# Minibinder design against a zinc dependent phospholipase C family protein

The target was a zinc dependent phospholipase C family protein from Eubacteriales.

Target sequence: MATWGLHIRIAEGLLNRGYDFDEESFLVGNIGPDCGMPNEDWSKFEPPTEVSHWSDKGKKNIFADKFYNAYLDKEVNDRKEKSFLFGYYTHLLTDIEFKKLVSKKQKEDVNYQRLKTDKKFIWTIKEDWYDLDHLYFRDNPESIFFRVFQNIKYFPDYLDYYPKGAIIQRIKYITEFYQNPSENLDREYKYLTKEEMNSFLDKTLDFIDNDLKLKLV

Starting binder: MKLTKEQKKEFKAFKIELFKKSKPSDLLKVGREIADFLKNKFNFVDDSDDPDGIYAPNDDGYIILVPVN

Modelled complex:
Amino acid sequence: MATWGLHIRIAEGLLNRGYDFDEESFLVGNIGPDCGMPNEDWSKFEPPTEVSHWSDKGKKNIFADKFYNAYLDKEVNDRKEKSFLFGYYTHLLTDIEFKKLVSKKQKEDVNYQRLKTDKKFIWTIKEDWYDLDHLYFRDNPESIFFRVFQNIKYFPDYLDYYPKGAIIQRIKYITEFYQNPSENLDREYKYLTKEEMNSFLDKTLDFIDNDLKLKLV
Amino acid sequence: MKLTKEQKKEFKAFKIELFKKSKPSDLLKVGREIADFLKNKFNFVDDSDDPDGIYAPNDDGYIILVPVN
Repeated sequence: MATWGLHIRIAEGLLNRGYDFDEESFLVGNIGPDCGMPNEDWSKFEPPTEVSHWSDKGKKNIFADKFYNAYLDKEVNDRKEKSFLFGYYTHLLTDIEFKKLVSKKQKEDVNYQRLKTDKKFIWTIKEDWYDLDHLYFRDNPESIFFRVFQNIKYFPDYLDYYPKGAIIQRIKYITEFYQNPSENLDREYKYLTKEEMNSFLDKTLDFIDNDLKLKLV
Repeated sequence: MKLTKEQKKEFKAFKIELFKKSKPSDLLKVGREIADFLKNKFNFVDDSDDPDGIYAPNDDGYIILVPVN
């Protein structure tokens, strides 16, 4: 549900709070659920969305606690693997929180009402979401995206339900996407503002921080 | 609404050519082109409850894009 850039920014924010994660592995984990390998016409992904996001009914119900219990409620000896798995868990939590924001927008924001009768309007709404990512990266050249993410050339496959090379292929795709920003980023934002995004980030970082403190003690 | 077997074949061919000529930076434009093709060519109406719209696959005719989250 949340954009790739939003997941990268959550990863950055948590790392800045002093967690002892391997930086690259935690960052890659935060995009891990979005790394399904498409077929030739992108009609199917391996794994499918419900497997990658630990969800049912598409992404309607995301079971982050089931992921945690399967992979993280036990000893994970390899620090890089552990950091990746916590990043993956963090992505699932972020998607749960972002879904709440979108649901609230659909209920209360007049600008979202057109989705009820014109589903392709979602692409207009998503332009604001992704342009906020482009805006952040333009204004923050020190971001973990530039320092770490865009430089990744190899990453091991920690989860057996991903086909070989799916993670690194998606890293390369996401990197190229954000290296080629849209124009006119200083425009007016109607469907999600910078202020709303920053408020969401702050609240979500606090929520995840509180959850992780319980799990890492 | 479901696509016929022949419509699925035509839609698959359209998508393959579209993705061949597209770059990652074209992703949102690709999504619009797919939605326009379904509407204009097949008069397809997306009646799913999924707020992401196009990527939550249904075997019978919704667009499957990269999970754009």

All structures and outcomes described here were computed, and none was measured in an experiment.

## The binder's central loop and strands

Trial 1 introduced Asp46Leu/Leu65Pro into the starting binder. Asp46, in the central loop, lay against target Lys119, while Leu65, in strand 2, grazed target Trp42. Predicted binding was reduced. Both replacements kept those contacts, but binder Asn69 lost its hydrogen bond to target Tyr130. Proline lacks a backbone amide hydrogen and may have disturbed the strand.

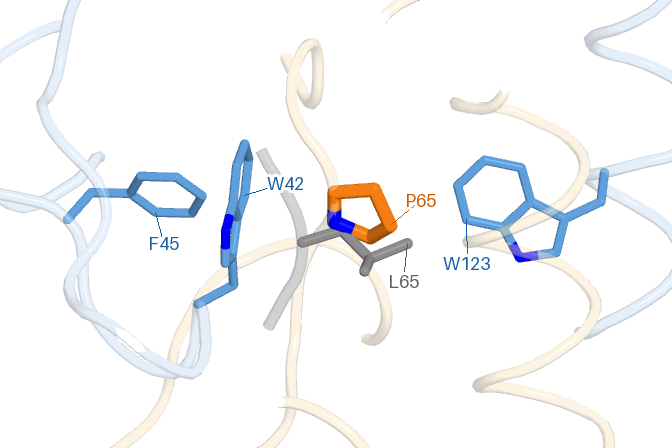
Leu65Pro, with the old side chain gray, the new one orange, and target Trp42, Phe45 and Trp123 blue. Only one of the repeated predictions is pictured each time, with dashes for its possible hydrogen bonds; the text follows the consensus of the predictions, so the two can differ.

Trial 2, also made from the start, was Asp46Gln/Pro51Ile/Ile54Leu. Asp46 met target Lys119, loop residue Pro51 skimmed target Val102, Gln106 and Ile122, and Ile54 in strand 1 rested on target Trp123. Predicted binding was essentially unchanged, so the starting design remained the current lead. Ile51 packed more fully and reached target Met1, but the binder shifted and Gln46 drew away from Lys119, perhaps cancelling the gain.

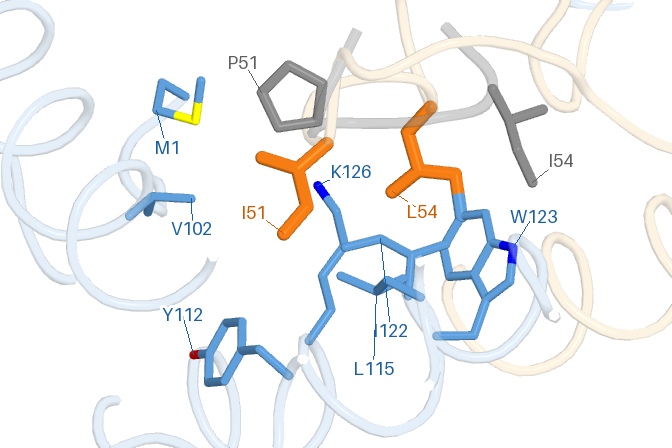
Pro51Ile/Ile54Leu near target Met1, Val102, Ile122 and Trp123.

## The helices and the central loop

Trial 3 tested Ile16Thr/Leu28Val/Arg32Ala. In helix 1, Ile16 touched target Glu40 and Asp41. In helix 2, Leu28 sat among target Trp123, Lys126, Glu127 and Tyr130, while Arg32 leaned on target Trp123, hydrogen-bonded to Thr124 and formed a salt bridge with Glu127. The variant ranked higher and became the current lead. The smaller residues touched less, but binder Lys12 gained salt bridges to target Glu40 and Asp41, and binder Asp36 settled against target Lys120. Less bulk may have let the helices seat better, though no single mutation could be credited.

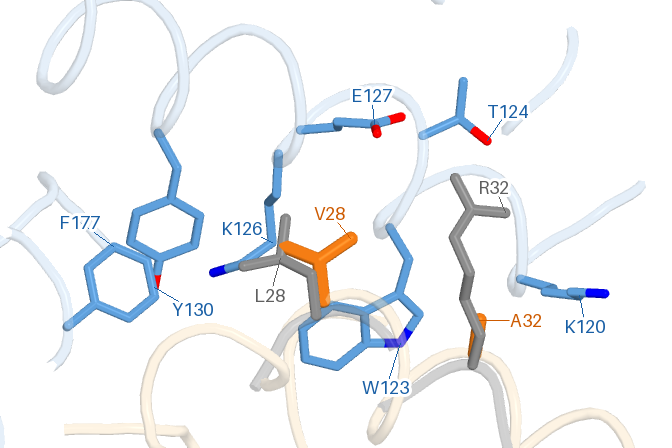
Leu28Val/Arg32Ala facing target Lys120, Trp123, Glu127 and Tyr130.

In trial 4, Lys21Gln/Asp50Glu changed a helix 1 residue and a loop residue, neither in consistent contact with the target. Predicted binding was stronger, and both mutations were carried forward. Glu50 formed a salt bridge with target Lys60, plausibly through its longer reach, and binder Leu27 gained contact with target Trp123. Gln21 stayed off the interface, although an indirect contribution remained possible.

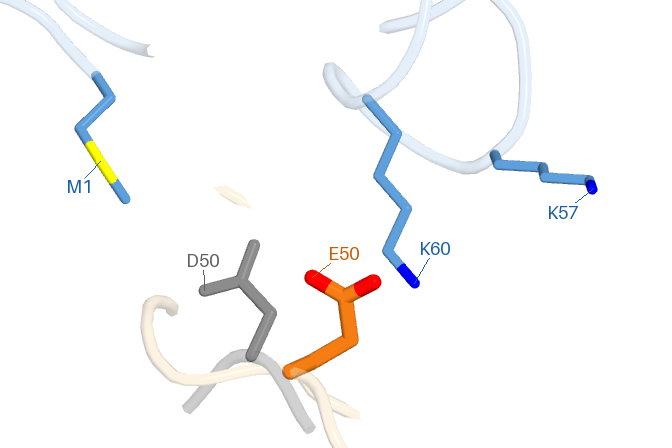
Asp50Glu with target Met1, Lys57 and Lys60.

Trial 5 made Ser25Ala/Ala56Gly. Ser25 in helix 2 brushed target Phe177 and Asn180, and Ala56 in strand 1 rested on target Ser43. The pair ranked far lower and was dropped. Ala25 kept the light contacts, but Gly56 hardly reached Ser43, and binder Lys12 lost its salt bridge to target Glu40. Glycine's flexibility may have loosened the strand.

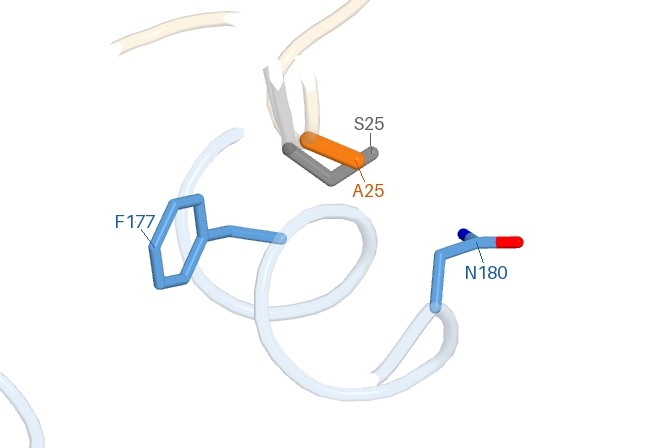
Ser25Ala beside target Phe177 and Asn180.

Trial 6 combined Asp36His/Glu50Asp/Ile54Thr. Asp36 and Glu50 formed salt bridges with target Lys120 and Lys60 respectively, and Ile54 lay against target Trp42 and Trp123. Predicted binding was greatly reduced. The binder could not be placed reliably, so its new contacts were unknown. Since earlier leads had carried Asp50, the lost charge at 36 or a polar threonine beside the tryptophans seemed likelier causes.

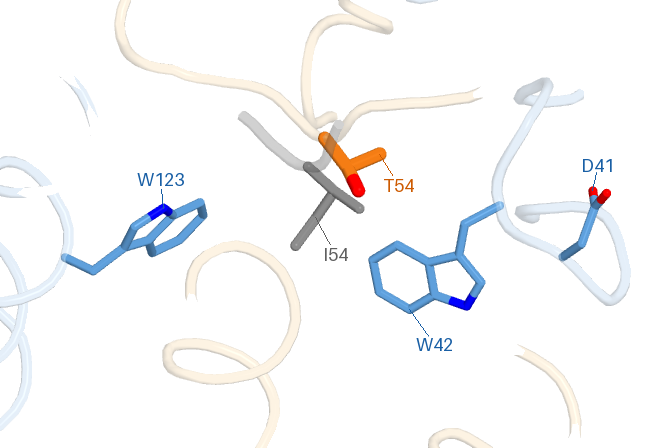
The Ile54Thr site with target Asp41, Trp42 and Trp123.

Trial 7 was Val28Leu/Asp52Ile/Tyr55Gln. Val28 contacted target Trp123, Glu127 and Tyr130. Loop residue Asp52 touched target Met1 and Ile122 and paired with Lys126, while Tyr55 in strand 1 grazed target Lys119. The combination was expected to hurt severely, and no dependable model of the complex emerged. Leu28 had been accommodated at the start, which pointed to the lost Asp52 charge or Tyr55 ring.

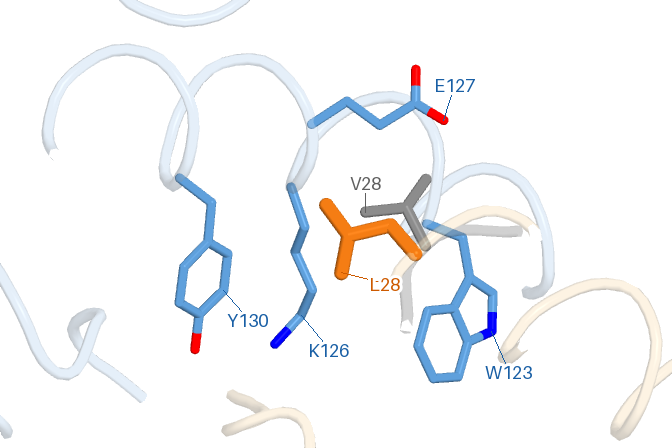
The Val28Leu site among target Trp123, Lys126, Glu127 and Tyr130.

## The binder's tail, the start of helix 2 and the central loop

Trial 8 introduced Glu50Asp/Pro67Ser/Asn69Phe. Glu50 paired with target Lys60. In the tail, Pro67 touched target Thr49, and Asn69 met target Asp34 and Phe45 while its backbone hydrogen-bonded to target Trp4. Predicted binding was much weaker. Ser67 hydrogen-bonded to target Lys59 and Phe69 reached target Trp4 and Tyr130, but the Lys60 salt bridge vanished, as did that between binder Lys12 and target Asp41. Those losses and a looser tail may have outweighed the additions.

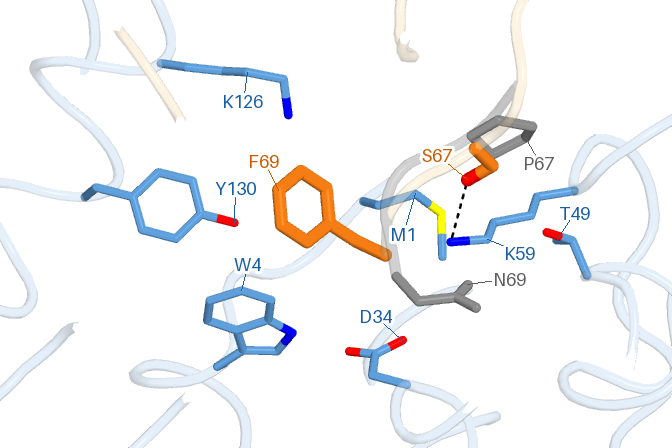
Pro67Ser/Asn69Phe near target Trp4, Asp34, Thr49, Lys59 and Tyr130.

Trial 9, Pro24His/Pro51Gly, replaced two prolines. Pro24, at the start of helix 2, nestled against target Tyr173, Glu176 and Phe177, whereas Pro51 skimmed target Met1, Gln106, Lys119 and Ile122. The design ranked far below the current lead. His24 lost Phe177, and Gly51 made no lasting contact. A poorer fit to the aromatic patch and a more flexible backbone were both plausible causes.

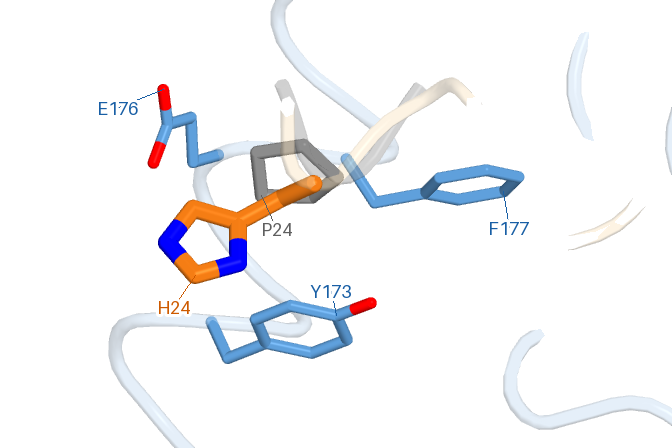
Pro24His against target Tyr173, Glu176 and Phe177.

Trial 10 tested Lys15His/Ser48Asn/Asp52Met. Lys15 in helix 1 held target Asp41 by a salt bridge and a hydrogen bond, the Ser48 backbone bonded to target Lys119, and Asp52 paired with target Lys126. These mutations were predicted to impair binding sharply, and the binder's placement became uncertain. As in trial 7, a hydrophobic residue had replaced Asp52, suggesting that Lys126 favored an acidic partner, though neither trial isolated this.

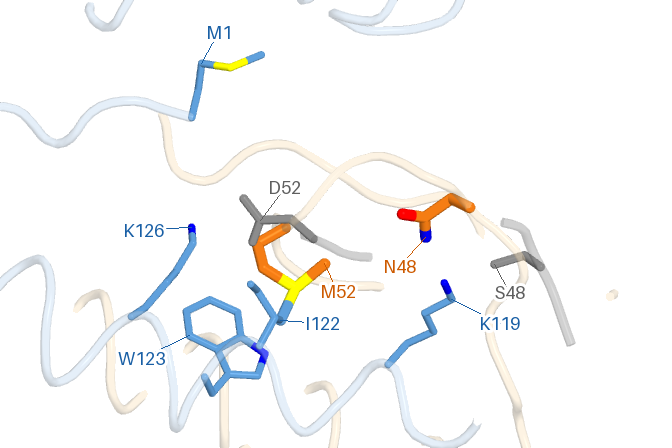
The Ser48Asn/Asp52Met sites with target Met1, Lys119, Ile122 and Lys126.

Trial 11 made Leu27Val/Ala56Gln/Asn69Thr. Leu27 in helix 2 lay on target Trp42 and Trp123, Ala56 met target Ser43, and Asn69 contacted target Trp4, Asp34 and Phe45. Predicted binding was far weaker, with no trustworthy structure to explain it. Valine may have been too short for the tryptophans, or glutamine too large beside Ser43.

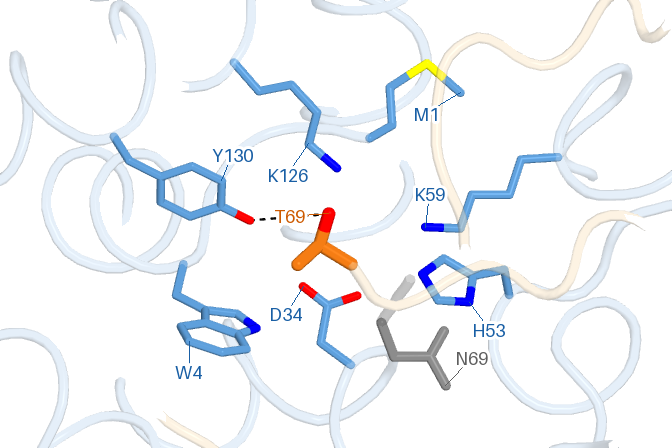
The Asn69Thr site near target Trp4, Asp34, Lys59 and Tyr130.

Trial 12 was Lys9Ala/Leu38Ala/Pro51Val. Lys9 and Leu38, in helices 1 and 2, made no persistent target contact, and Pro51 lightly touched target Met1, Gln106, Lys119 and Ile122. Predicted binding improved, making this the current lead. Val51 kept the same light contacts. Binder Asp46 gained a salt bridge to target Lys119, binder Lys12 a hydrogen bond to target Ser43, and binder Ala32 packing against target Trp123. However, salt bridges from binder Lys12 to target Glu40 and binder Lys15 to target Asp41 disappeared, so the contacts offered no clear explanation.

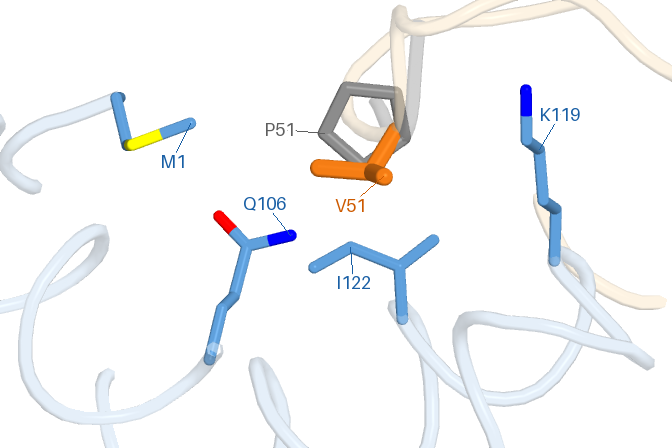
Pro51Val beside target Met1, Gln106, Lys119 and Ile122.

## The target's aromatic surface and its charged edges

Trial 13 introduced Ser25Asp/Leu27Tyr. Ser25 grazed target Phe177 and Asn180, and Leu27 now rested on target Trp4 and Trp42. The variant ranked much lower. Tyr27 additionally reached target Trp123, Tyr130 and Phe177, but Asp25 sat close to target Glu176, and binder Ala32 lost contact with target Lys120. Repulsion between the acids and crowding by the ring probably outweighed the extra packing.

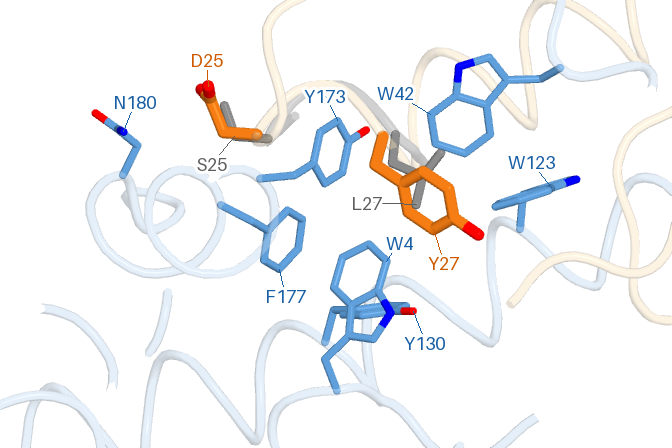
Ser25Asp/Leu27Tyr among target Trp4, Trp42, Trp123, Tyr130, Phe177 and Asn180.

Trial 14 combined Pro24Lys/Asp46Phe/Asp49Asn. Pro24 sat on target Tyr173, Glu176 and Phe177, while Asp46 paired with target Lys119 and Asp49 brushed it. Predicted binding was sharply reduced, and the complex could not be modelled with confidence. Lysine may have suited the aromatic patch poorly, and removing the acids probably lessened the attraction to Lys119.

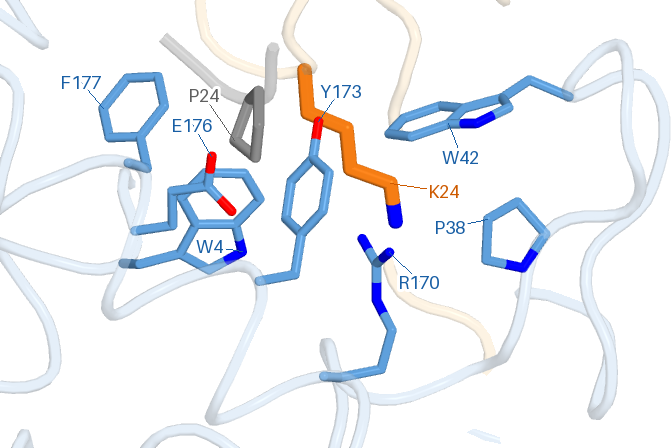
Pro24Lys, overlaid on the earlier design's pose, near target Arg170, Tyr173, Glu176 and Phe177.

Trial 15 tested Lys15Ala/Val28Leu/Asn69Asp. Lys15 hydrogen-bonded to the backbone of target Asp41, Val28 met target Trp123, Glu127 and Tyr130, and Asn69 touched target Asp34. The design ranked about level with the current lead and was not adopted. Leu28 added contacts with target Lys126 and Phe177, Ala15 lost the hydrogen bond, and Asp69 brought a like charge near Asp34. These effects may have been small or offsetting.

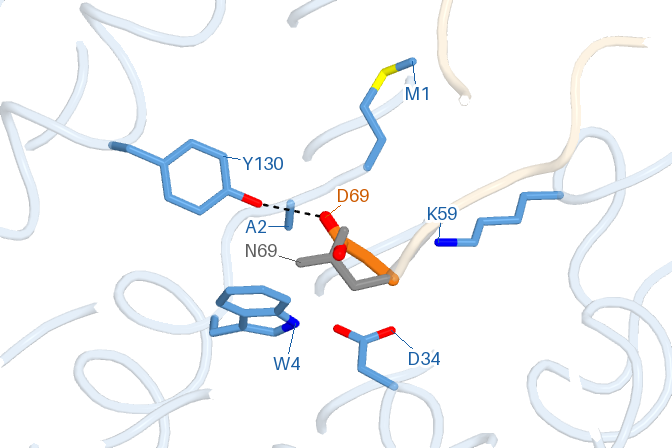
Asn69Asp with target Trp4, Asp34, Lys59 and Tyr130.

In trial 16, the mutations were Phe19Tyr/Leu27Phe. Phe19 in helix 1 lay against target Asp41 and Trp42, and Leu27 against target Trp4 and Trp42. Predicted binding was weaker. Tyr19 kept its neighbors and Phe27 spread onto target Trp123, Tyr130 and Phe177, but hydrogen bonds from binder Lys12 to target Ser43 and binder Ser48 to target Lys119 were lost. As in trial 13, a ring at 27 appeared to disturb contacts elsewhere.

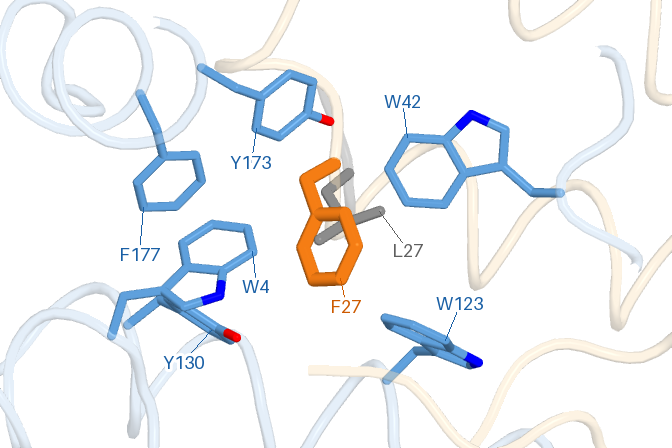
Leu27Phe among target Trp4, Trp42, Trp123, Tyr130 and Phe177.

Trial 17 made Lys15Thr/Val28Leu/Ile54Phe. Lys15 bonded to target Asp41, Val28 contacted target Trp123, Glu127 and Tyr130, and Ile54 touched target Trp42 and Trp123. Predicted binding was about the same, and the current lead was kept. Phe54 retained both tryptophans, Leu28 reached target Lys126, and Thr15 only skimmed Asp41. Together with trial 15, this suggested that Lys15 was dispensable.

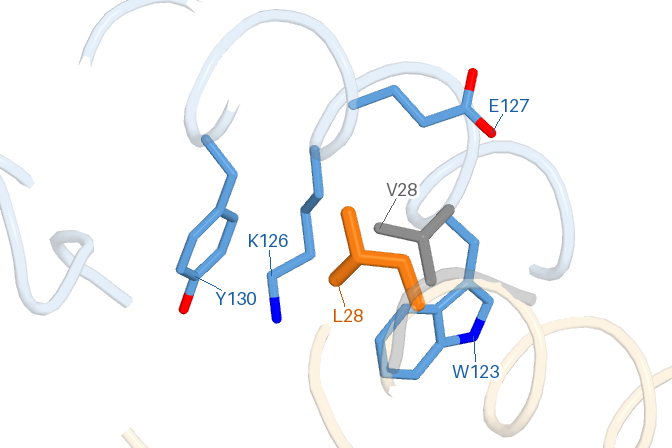
Val28Leu facing target Trp123, Lys126, Glu127 and Tyr130.

Trial 18 was Asp46Gln/Gly53Phe/Pro67Ser. Asp46 formed a salt bridge with target Lys119, loop residue Gly53 grazed target Trp123, and Pro67 lay on target Thr49 and Lys59. The set was predicted to impair binding greatly. Phe53 reached target Ile122, but Gln46 lost the salt bridge, Ser67 left Lys59, and binder Ser48 and Glu50 lost hydrogen bonds to Lys119. Since Gln46 had been tolerated in trial 2, reshaping of the loop by Phe53 or loss of Pro67 may have mattered more.

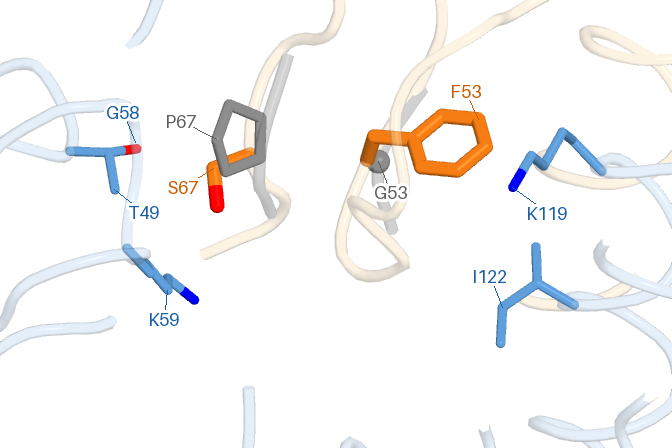
Gly53Phe/Pro67Ser with target Thr49, Lys59, Lys119 and Ile122.

## The whole interface

The best design came from trial 12 and ranked far higher than the start. It carried Lys9Ala/Ile16Thr/Lys21Gln/Leu28Val/Arg32Ala/Leu38Ala/Asp50Glu/Pro51Val, accumulated in trials 3, 4 and 12.

Final binder: MKLTKEQKAEFKAFKTELFKQSKPSDLVKVGAEIADFAKNKFNFVDDSDEVDGIYAPNDDGYIILVPVN

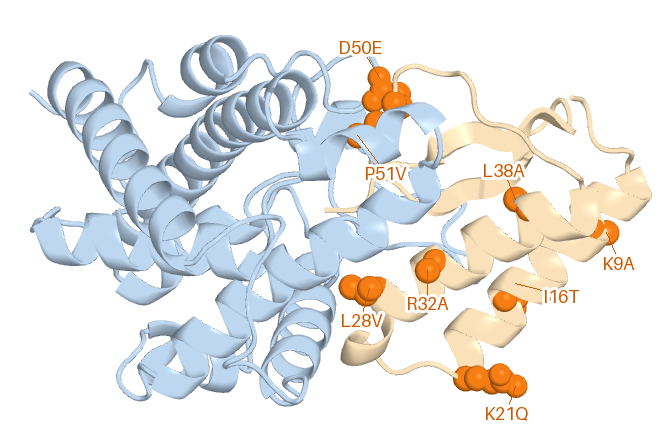
The final complex, with the target pale blue, the binder pale orange and side chains that differ from the start as orange spheres.

Because mutations came in groups, the preferences at individual positions remained inferences. The predictions favored compact nonpolar residues along helix 2: Pro24 on target Tyr173 and Phe177, Leu27 on target Trp4 and Trp42, and valine or leucine at 28 with a small Ala32 against target Trp123. Binder Phe19 covered target Trp42, and position 54 accepted isoleucine, leucine or phenylalanine beside target Trp123.

Around this aromatic center, the predictions favored complementary charges, with binder Asp36, Asp46 and Asp52 facing target Lys120, Lys119 and Lys126 respectively, and binder Lys12 facing target Asp41. Glutamate was preferred to aspartate at 50, although the final model showed its backbone bonding to target Lys119 and no salt bridge to Lys60.

The predictions disfavored variants with a ring at 27, an acid at 25 near target Glu176, a hydrophobic residue at 52, bulk at 53, proline or glycine introduced into the strands, or a replacement for Pro24 or Pro67. Extra local packing was not expected to help when it came at the cost of the surrounding polar contacts.